# Fitting a minibinder to a helix and loop of TsaE

How does a small protein cover a patch of hydrocarbon when charged side chains crowd its edges? That is the problem posed by this site on TsaE, a tRNA threonylcarbamoyladenosine biosynthesis protein from the Parcubacteria group. A helix presents nonpolar residues between lysines, and a nearby loop carries both an aspartate and an arginine.

Target sequence: MPESITNNAGETKKLAAKISLTLKGGEVIGLIGDLGSGKTVFTQGLAAALGVTEIVNSPTFVLMKEYTINDPRSTIHGFIHVDAYRLNSADELDNIGLKEYLNGPDTVVVIEWADKVKDWLPAKTIIIEFNPGRGENQRRVNFQKII

Starting binder, 70 residues: MLKKFEKRLKEILTEEEFKEFQEASKDKGDKRYSRHKRISIIRKALDEGKLTLEDLLEFGDDVIETVFGN

The two are predicted to dock like this:
Amino acid sequence: MPESITNNAGETKKLAAKISLTLKGGEVIGLIGDLGSGKTVFTQGLAAALGVTEIVNSPTFVLMKEYTINDPRSTIHGFIHVDAYRLNSADELDNIGLKEYLNGPDTVVVIEWADKVKDWLPAKTIIIEFNPGRGENQRRVNFQKII
Amino acid sequence: MLKKFEKRLKEILTEEEFKEFQEASKDKGDKRYSRHKRISIIRKALDEGKLTLEDLLEFGDDVIETVFGN
Repeated sequence: MPESITNNAGETKKLAAKISLTLKGGEVIGLIGDLGSGKTVFTQGLAAALGVTEIVNSPTFVLMKEYTINDPRSTIHGFIHVDAYRLNSADELDNIGLKEYLNGPDTVVVIEWADKVKDWLPAKTIIIEFNPGRGENQRRVNFQKII
Repeated sequence: MLKKFEKRLKEILTEEEFKEFQEASKDKGDKRYSRHKRISIIRKALDEGKLTLEDLLEFGDDVIETVFGN
């Protein structure tokens, strides 16, 4: 599986920008890693590269936040950011209607703490793992194949 | 002077696609339009299998400068 090394938040956002080039809509991306590992930074970089102009922050208590991409040249018009950190069960994702967005061909869904809802995820989910590297700010970012 | 990733694009794109990419890279007018044009060409190359995620990772920051830069 491909692995990338990032040394700071800027590099993590640049990595996200490269990943954005592989997306065409309908993808689900699961982010796995500890607090402070770069998941939200990656999400911010990805959203920006896809054309989200709003400030992207973790959805906290509301679990999910929807952003619109208003570029008629893009094939992607929806960006959904989910934070599973505080979930007691994956059923809460059903309650907010997340499954409806999984079928949207012009929407990209990013789920932080995806390991907490692993059994709920579509089989074709792109999994990205953030692990510590050397030193305080370095991260090892691993990508799993899409079947 | 072509950067490493741009050299790869010259090898895999048609002559017309590469010219279009270079023209978009030189466009100083609407930067959002020029960036979208370059991204569109890259996404098409990825869809056609001419370019891969591994290529994007291999070329590092050169990808960012070439595709998202001025």

All structures and binding changes here are computed, and none is measured in the lab.

The binder's third helix lies against target L21 and T22 and reaches the loop at R73. Its fourth meets target P2, I19 and L21, and its fifth meets K14, A17, K18 and L21. Edits are always in the binder, and each design is compared with the reference, the best so far, initially the starting sequence.

## H36S/I64V

H36S/I64V is predicted to bind better and becomes the reference. Both smaller side chains keep their partners: S36 against target R73, V64 against target K14 and K18. Binder F68 adds contact with target A49, and binder D61 packs against K14. Less bulk may let the surfaces settle together, though neither edit can be credited alone.

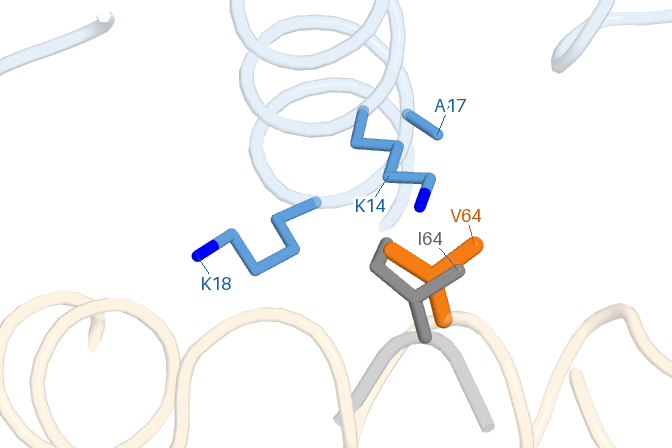
I64V beside target K14, A17 and K18, with the old side chain gray, the new one orange and target residues blue. The close-ups each come from a single predicted structure, whose polar contacts are dashed; the description keeps to bonds found in a majority of the models.

## L56K/L57E

The calculation strongly disfavors L56K/L57E, and the reference stays. The leucines rest on target L21 and P2, respectively, whereas the charged variant has no reliable docked position. Putting charges on nonpolar contacts is probably costly, and could also disturb the binder's fold.

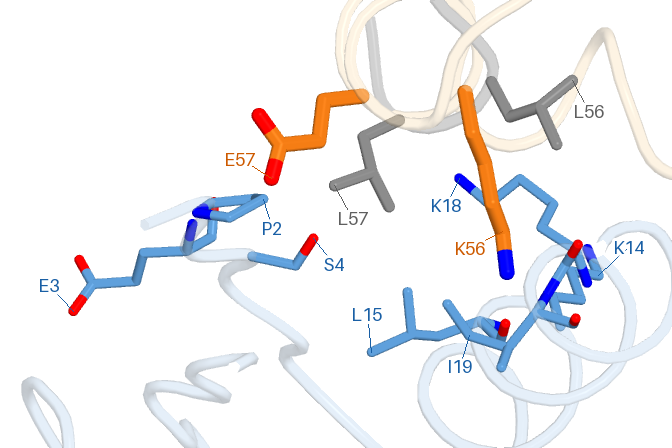
L56K/L57E overlaid on the earlier design's pose, near target P2, K14, L15, K18 and I19.

## R43K/F68Y

By the model, R43K/F68Y is about as likely to bind as the reference and is not kept. K43 trades arginine's hydrogen bond to the target S20 backbone for one to the L23 backbone, and lies against L21. Y68 preserves the ring's contacts and adds hydrogen bonds to target S20 and the A17 backbone. These may merely repay the cost of taking a hydroxyl out of water.

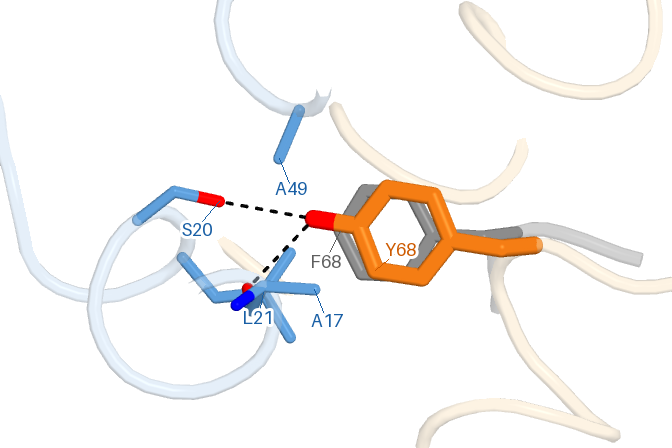
F68Y with target A17, S20, L21 and A49.

## I42V/D47A

I42V/D47A is superior by the score and is carried forward. V42 only grazes target L21, where isoleucine packs against it, and A47 gives up the salt bridge to target K24. At the loop, binder Y33 gains a hydrogen bond to target R73, although binder K37 brings a like charge close. The local losses do not explain the gain, but the K24 bridge appears dispensable.

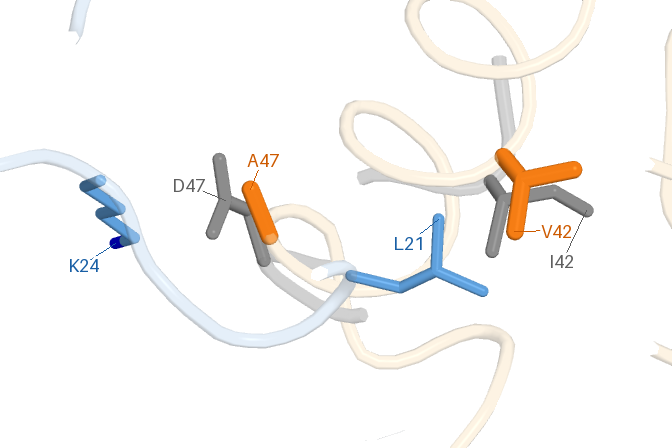
I42V/D47A with target L21 and K24.

## S36K/E54W

S36K/E54W is predicted to bind far worse and is dropped. In the reference, S36 now hydrogen-bonds to target D71, and lysine replaces this with a salt bridge. W54 packs against target P2, which glutamate hardly reaches. Both contacts look attractive, so they leave the loss unexplained.

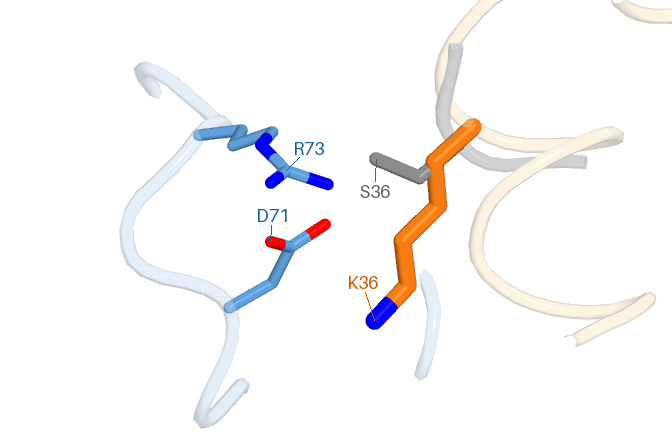
S36K beside target D71 and R73.

## Y33W/V64I

The calculation is indifferent to Y33W/V64I, leaving the reference in place. W33 spreads across target P72 and R73 but loses tyrosine's hydrogen bond to R73. I64 meets the same lysines as valine, K14 and K18, whose hydrocarbon stems seem to accept either branched side chain.

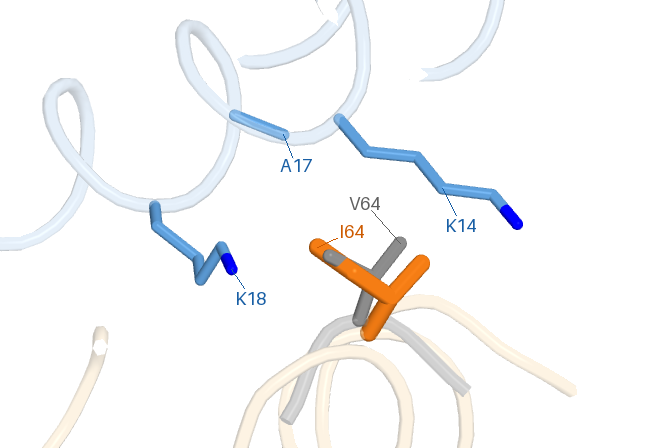
V64I with target K14, A17 and K18.

## R43L/L53F

R43L/L53F is computed to be highly unfavorable and is discarded. No dependable binding pose emerges. Leucine cannot make R43's side-chain hydrogen bond to the target S20 backbone, and phenylalanine may be too bulky where L53 fits against target I19 and T22. Either edit could be responsible.

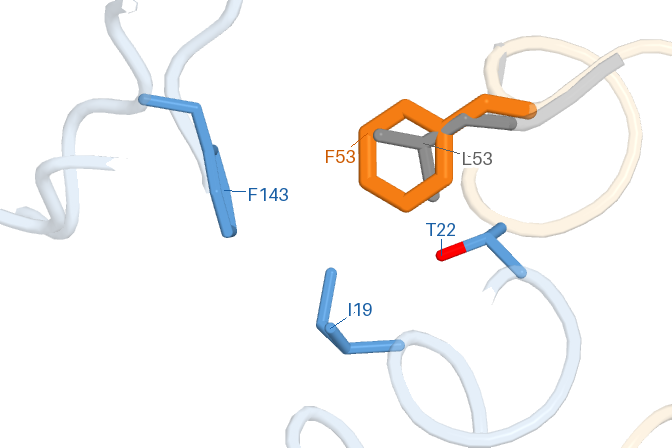
L53F near target I19, T22 and F143.

## E54H/V64A

E54H/V64A is inferior by the score, so the reference holds. H54 loses glutamate's marginal contact with target P2, while A64 keeps K14 but no longer reaches K18. Binder L53 also leaves target I19. Thinner packing here may outweigh new contacts from binder E65, a salt bridge to K14, and binder V67, against L21.

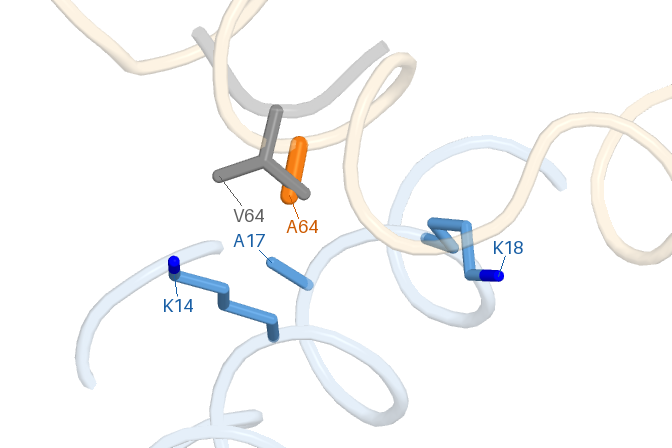
V64A with target K14, A17 and K18.

## S36N/R43Y

By the model, S36N/R43Y is much less likely to bind and is set aside. N36 still hydrogen-bonds to target D71, but Y43 leaves S20 and L21 for T22 and K24. Binder R32 gains a salt bridge to D71 as binder Y33 loses its hydrogen bond to R73. The rearrangement suggests a poorer fit along the third helix.

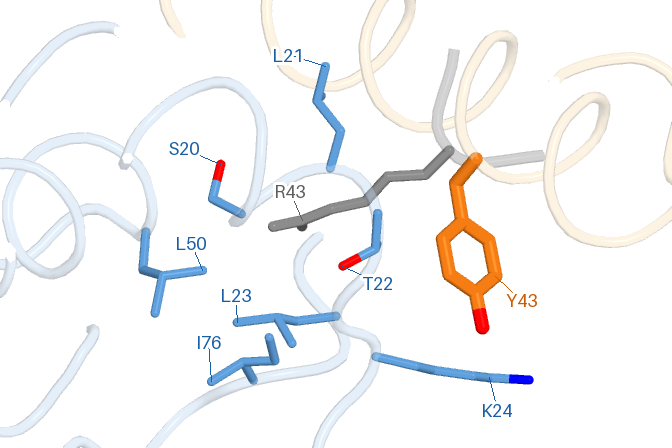
R43Y among target S20, L21, T22, L23, K24, L50 and I76.

## Q22M/L46V

The calculation favors Q22M/L46V, which becomes the reference. Binder position 22, in the second helix, has no lasting target contact as either residue. V46 rests on target T22 where leucine lies against L21, and binder V42 and V67 now both pack on L21. The shorter side chain may let its neighbors close in, although an indirect effect of M22 remains possible.

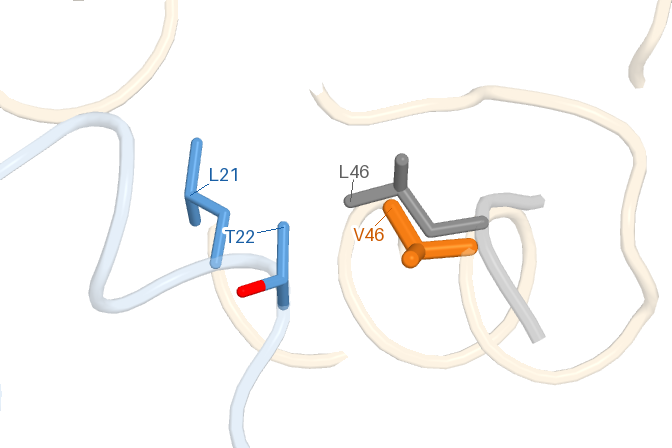
L46V with target L21 and T22.

## S36M/V63L

S36M/V63L is predicted to bind worse and is not adopted. Methionine touches target D71 but cannot reproduce the hydrogen bonds that S36 now makes to D71 and R73. L63 only brushes target K18, which valine packs against, and binder V67 loses L21. The extra bulk apparently loosens the fit.

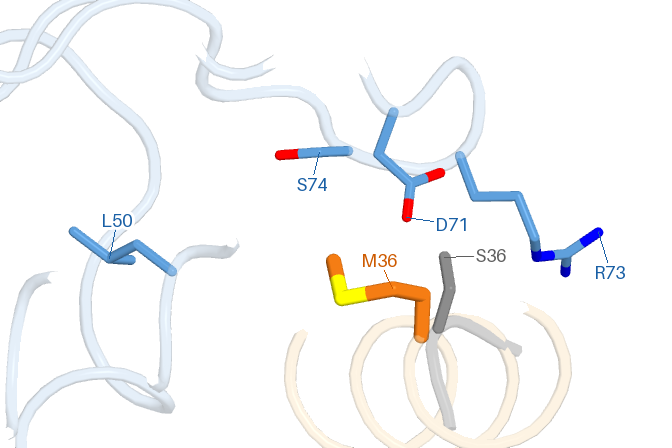
S36M near target L50, D71, R73 and S74.

## K37E/V67T

K37E/V67T is level with the reference by the score and is not retained. Position 37 scarcely meets target R73 with either charge, which may be why the reversal brings no evident benefit. Threonine, shaped much like valine, keeps the contact with target L21.

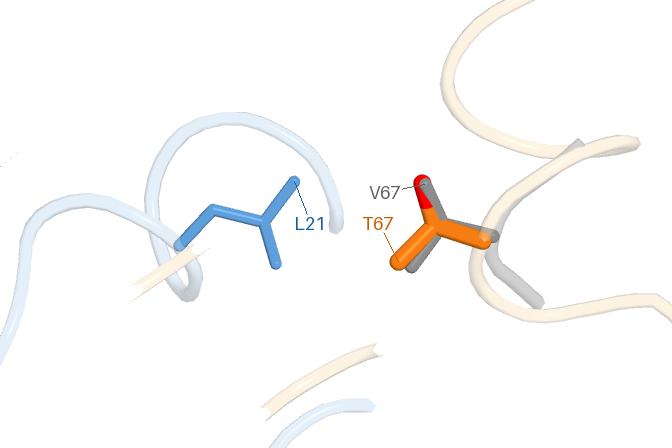
V67T against target L21.

## R32E/R43V

R32E/R43V is computed to be roughly neutral, and the reference is unchanged. E32 loses arginine's faint contact with target R73. V43 gives up hydrogen bonds to target S74 and the S20 backbone but stays on L21. Those bonds therefore seem inessential, at least alongside E32.

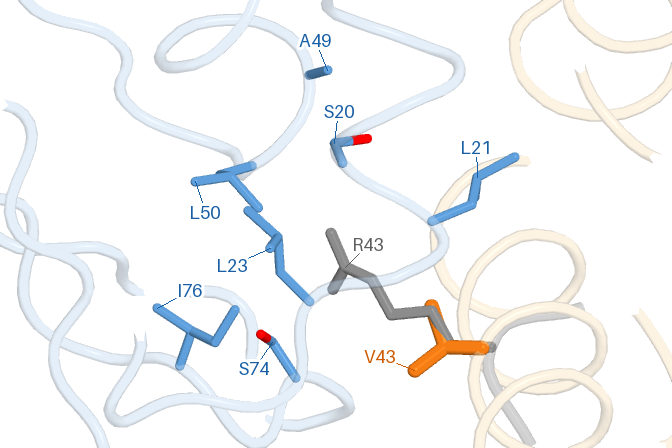
R43V among target S20, L21, L23, A49, L50, S74 and I76.

## V42L/F68W

The model makes V42L/F68W less likely to bind, and it goes no further. L42 still meets target L21, and W68 retains A17, L21 and A49. Binder L57 gains target P2, but binder V67 comes off L21, as though the larger side chains crowd it out.

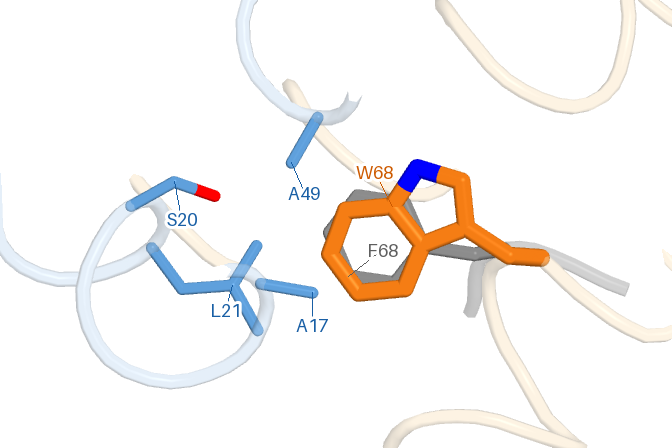
F68W with target A17, S20, L21 and A49.

## S36W/R43E

S36W/R43E is markedly inferior by the score and is rejected. Tryptophan lies against target R73 and hydrogen-bonds to its backbone, but loses D71. E43 keeps L21 without the bonds to S20 and S74. Since valine also lacks those bonds, the likelier problems are the new negative charge or the bulk at position 36.

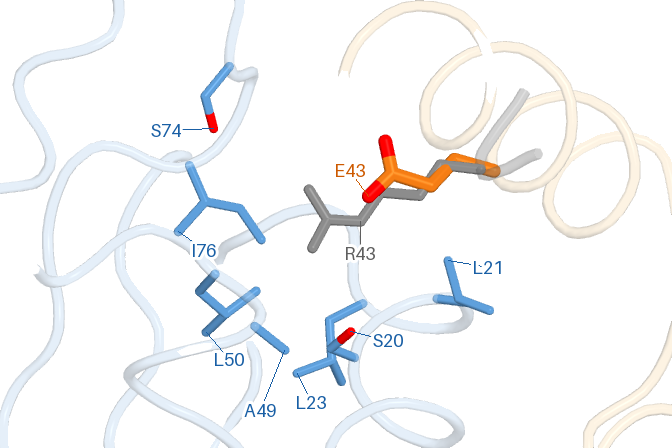
R43E among target S20, L21, L23, A49, L50, S74 and I76.

## S36G/V67E

S36G/V67E is predicted to bind much worse and is not kept. Glycine loses serine's hydrogen bonds to the target loop and may weaken the helix. E67 leaves target L21, plausibly because a carboxylate tolerates that surface less well than valine or threonine. Binder V42 and V63 also lose their packing, while salt bridges to target K14 and K18 rearrange.

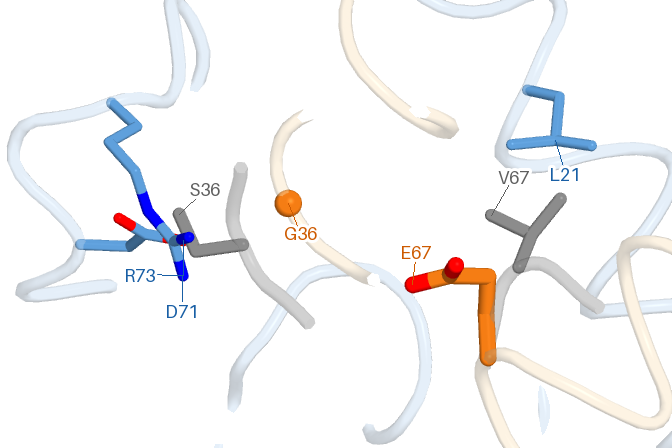
S36G/V67E with target L21, D71 and R73.

## What this target wants from a binder

The best design is the one produced by Q22M/L46V, which also carries H36S/I64V and I42V/D47A. It is predicted to bind far better than the start, with a confidently modelled interface.

Final sequence: MLKKFEKRLKEILTEEEFKEFMEASKDKGDKRYSRSKRISIVRKAVAEGKLTLEDLLEFGDDVVETVFGN

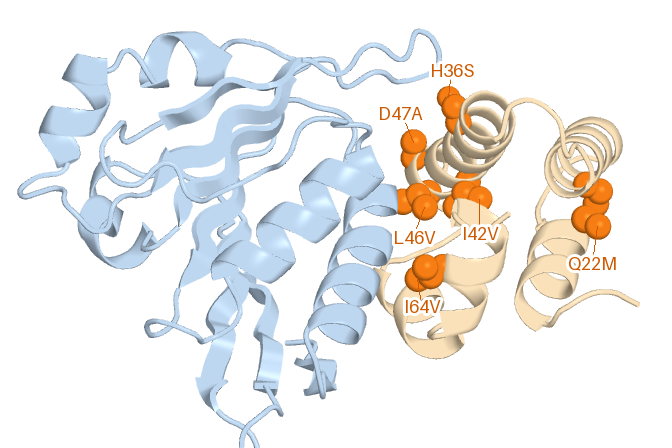
The final complex, with the target pale blue, the binder pale orange and side chains that differ from the start as orange spheres.

The predictions favor a close nonpolar fit around target L21, supplied by binder V42, L56, V67, F68 and the stem of R43. Binder V46 and L53 extend this over target T22 and I19. Along the target's lysines, compact branched side chains suit binder positions 63 and 64, with isoleucine tolerated at 64, and binder D61 pairs with K14.

At the loop, the calculation favors a small polar serine at binder position 36, bonding to target D71 and R73, with binder Y33 against R73. Every design replacing that serine fares worse, though each carries a second edit. Binder position 43 accepts arginine, lysine or valine in the combinations tried, and position 68 accepts phenylalanine or tyrosine.

The predictions argue against charges on the nonpolar face, extra bulk at binder positions 42, 53 and 63, tryptophan at 68, and alanine at 64. Because all edits come in pairs, these assignments remain inferences. Across the run, added hydrogen bonds and salt bridges are a poor guide to predicted binding, while each favored design shortens a branched side chain at the interface.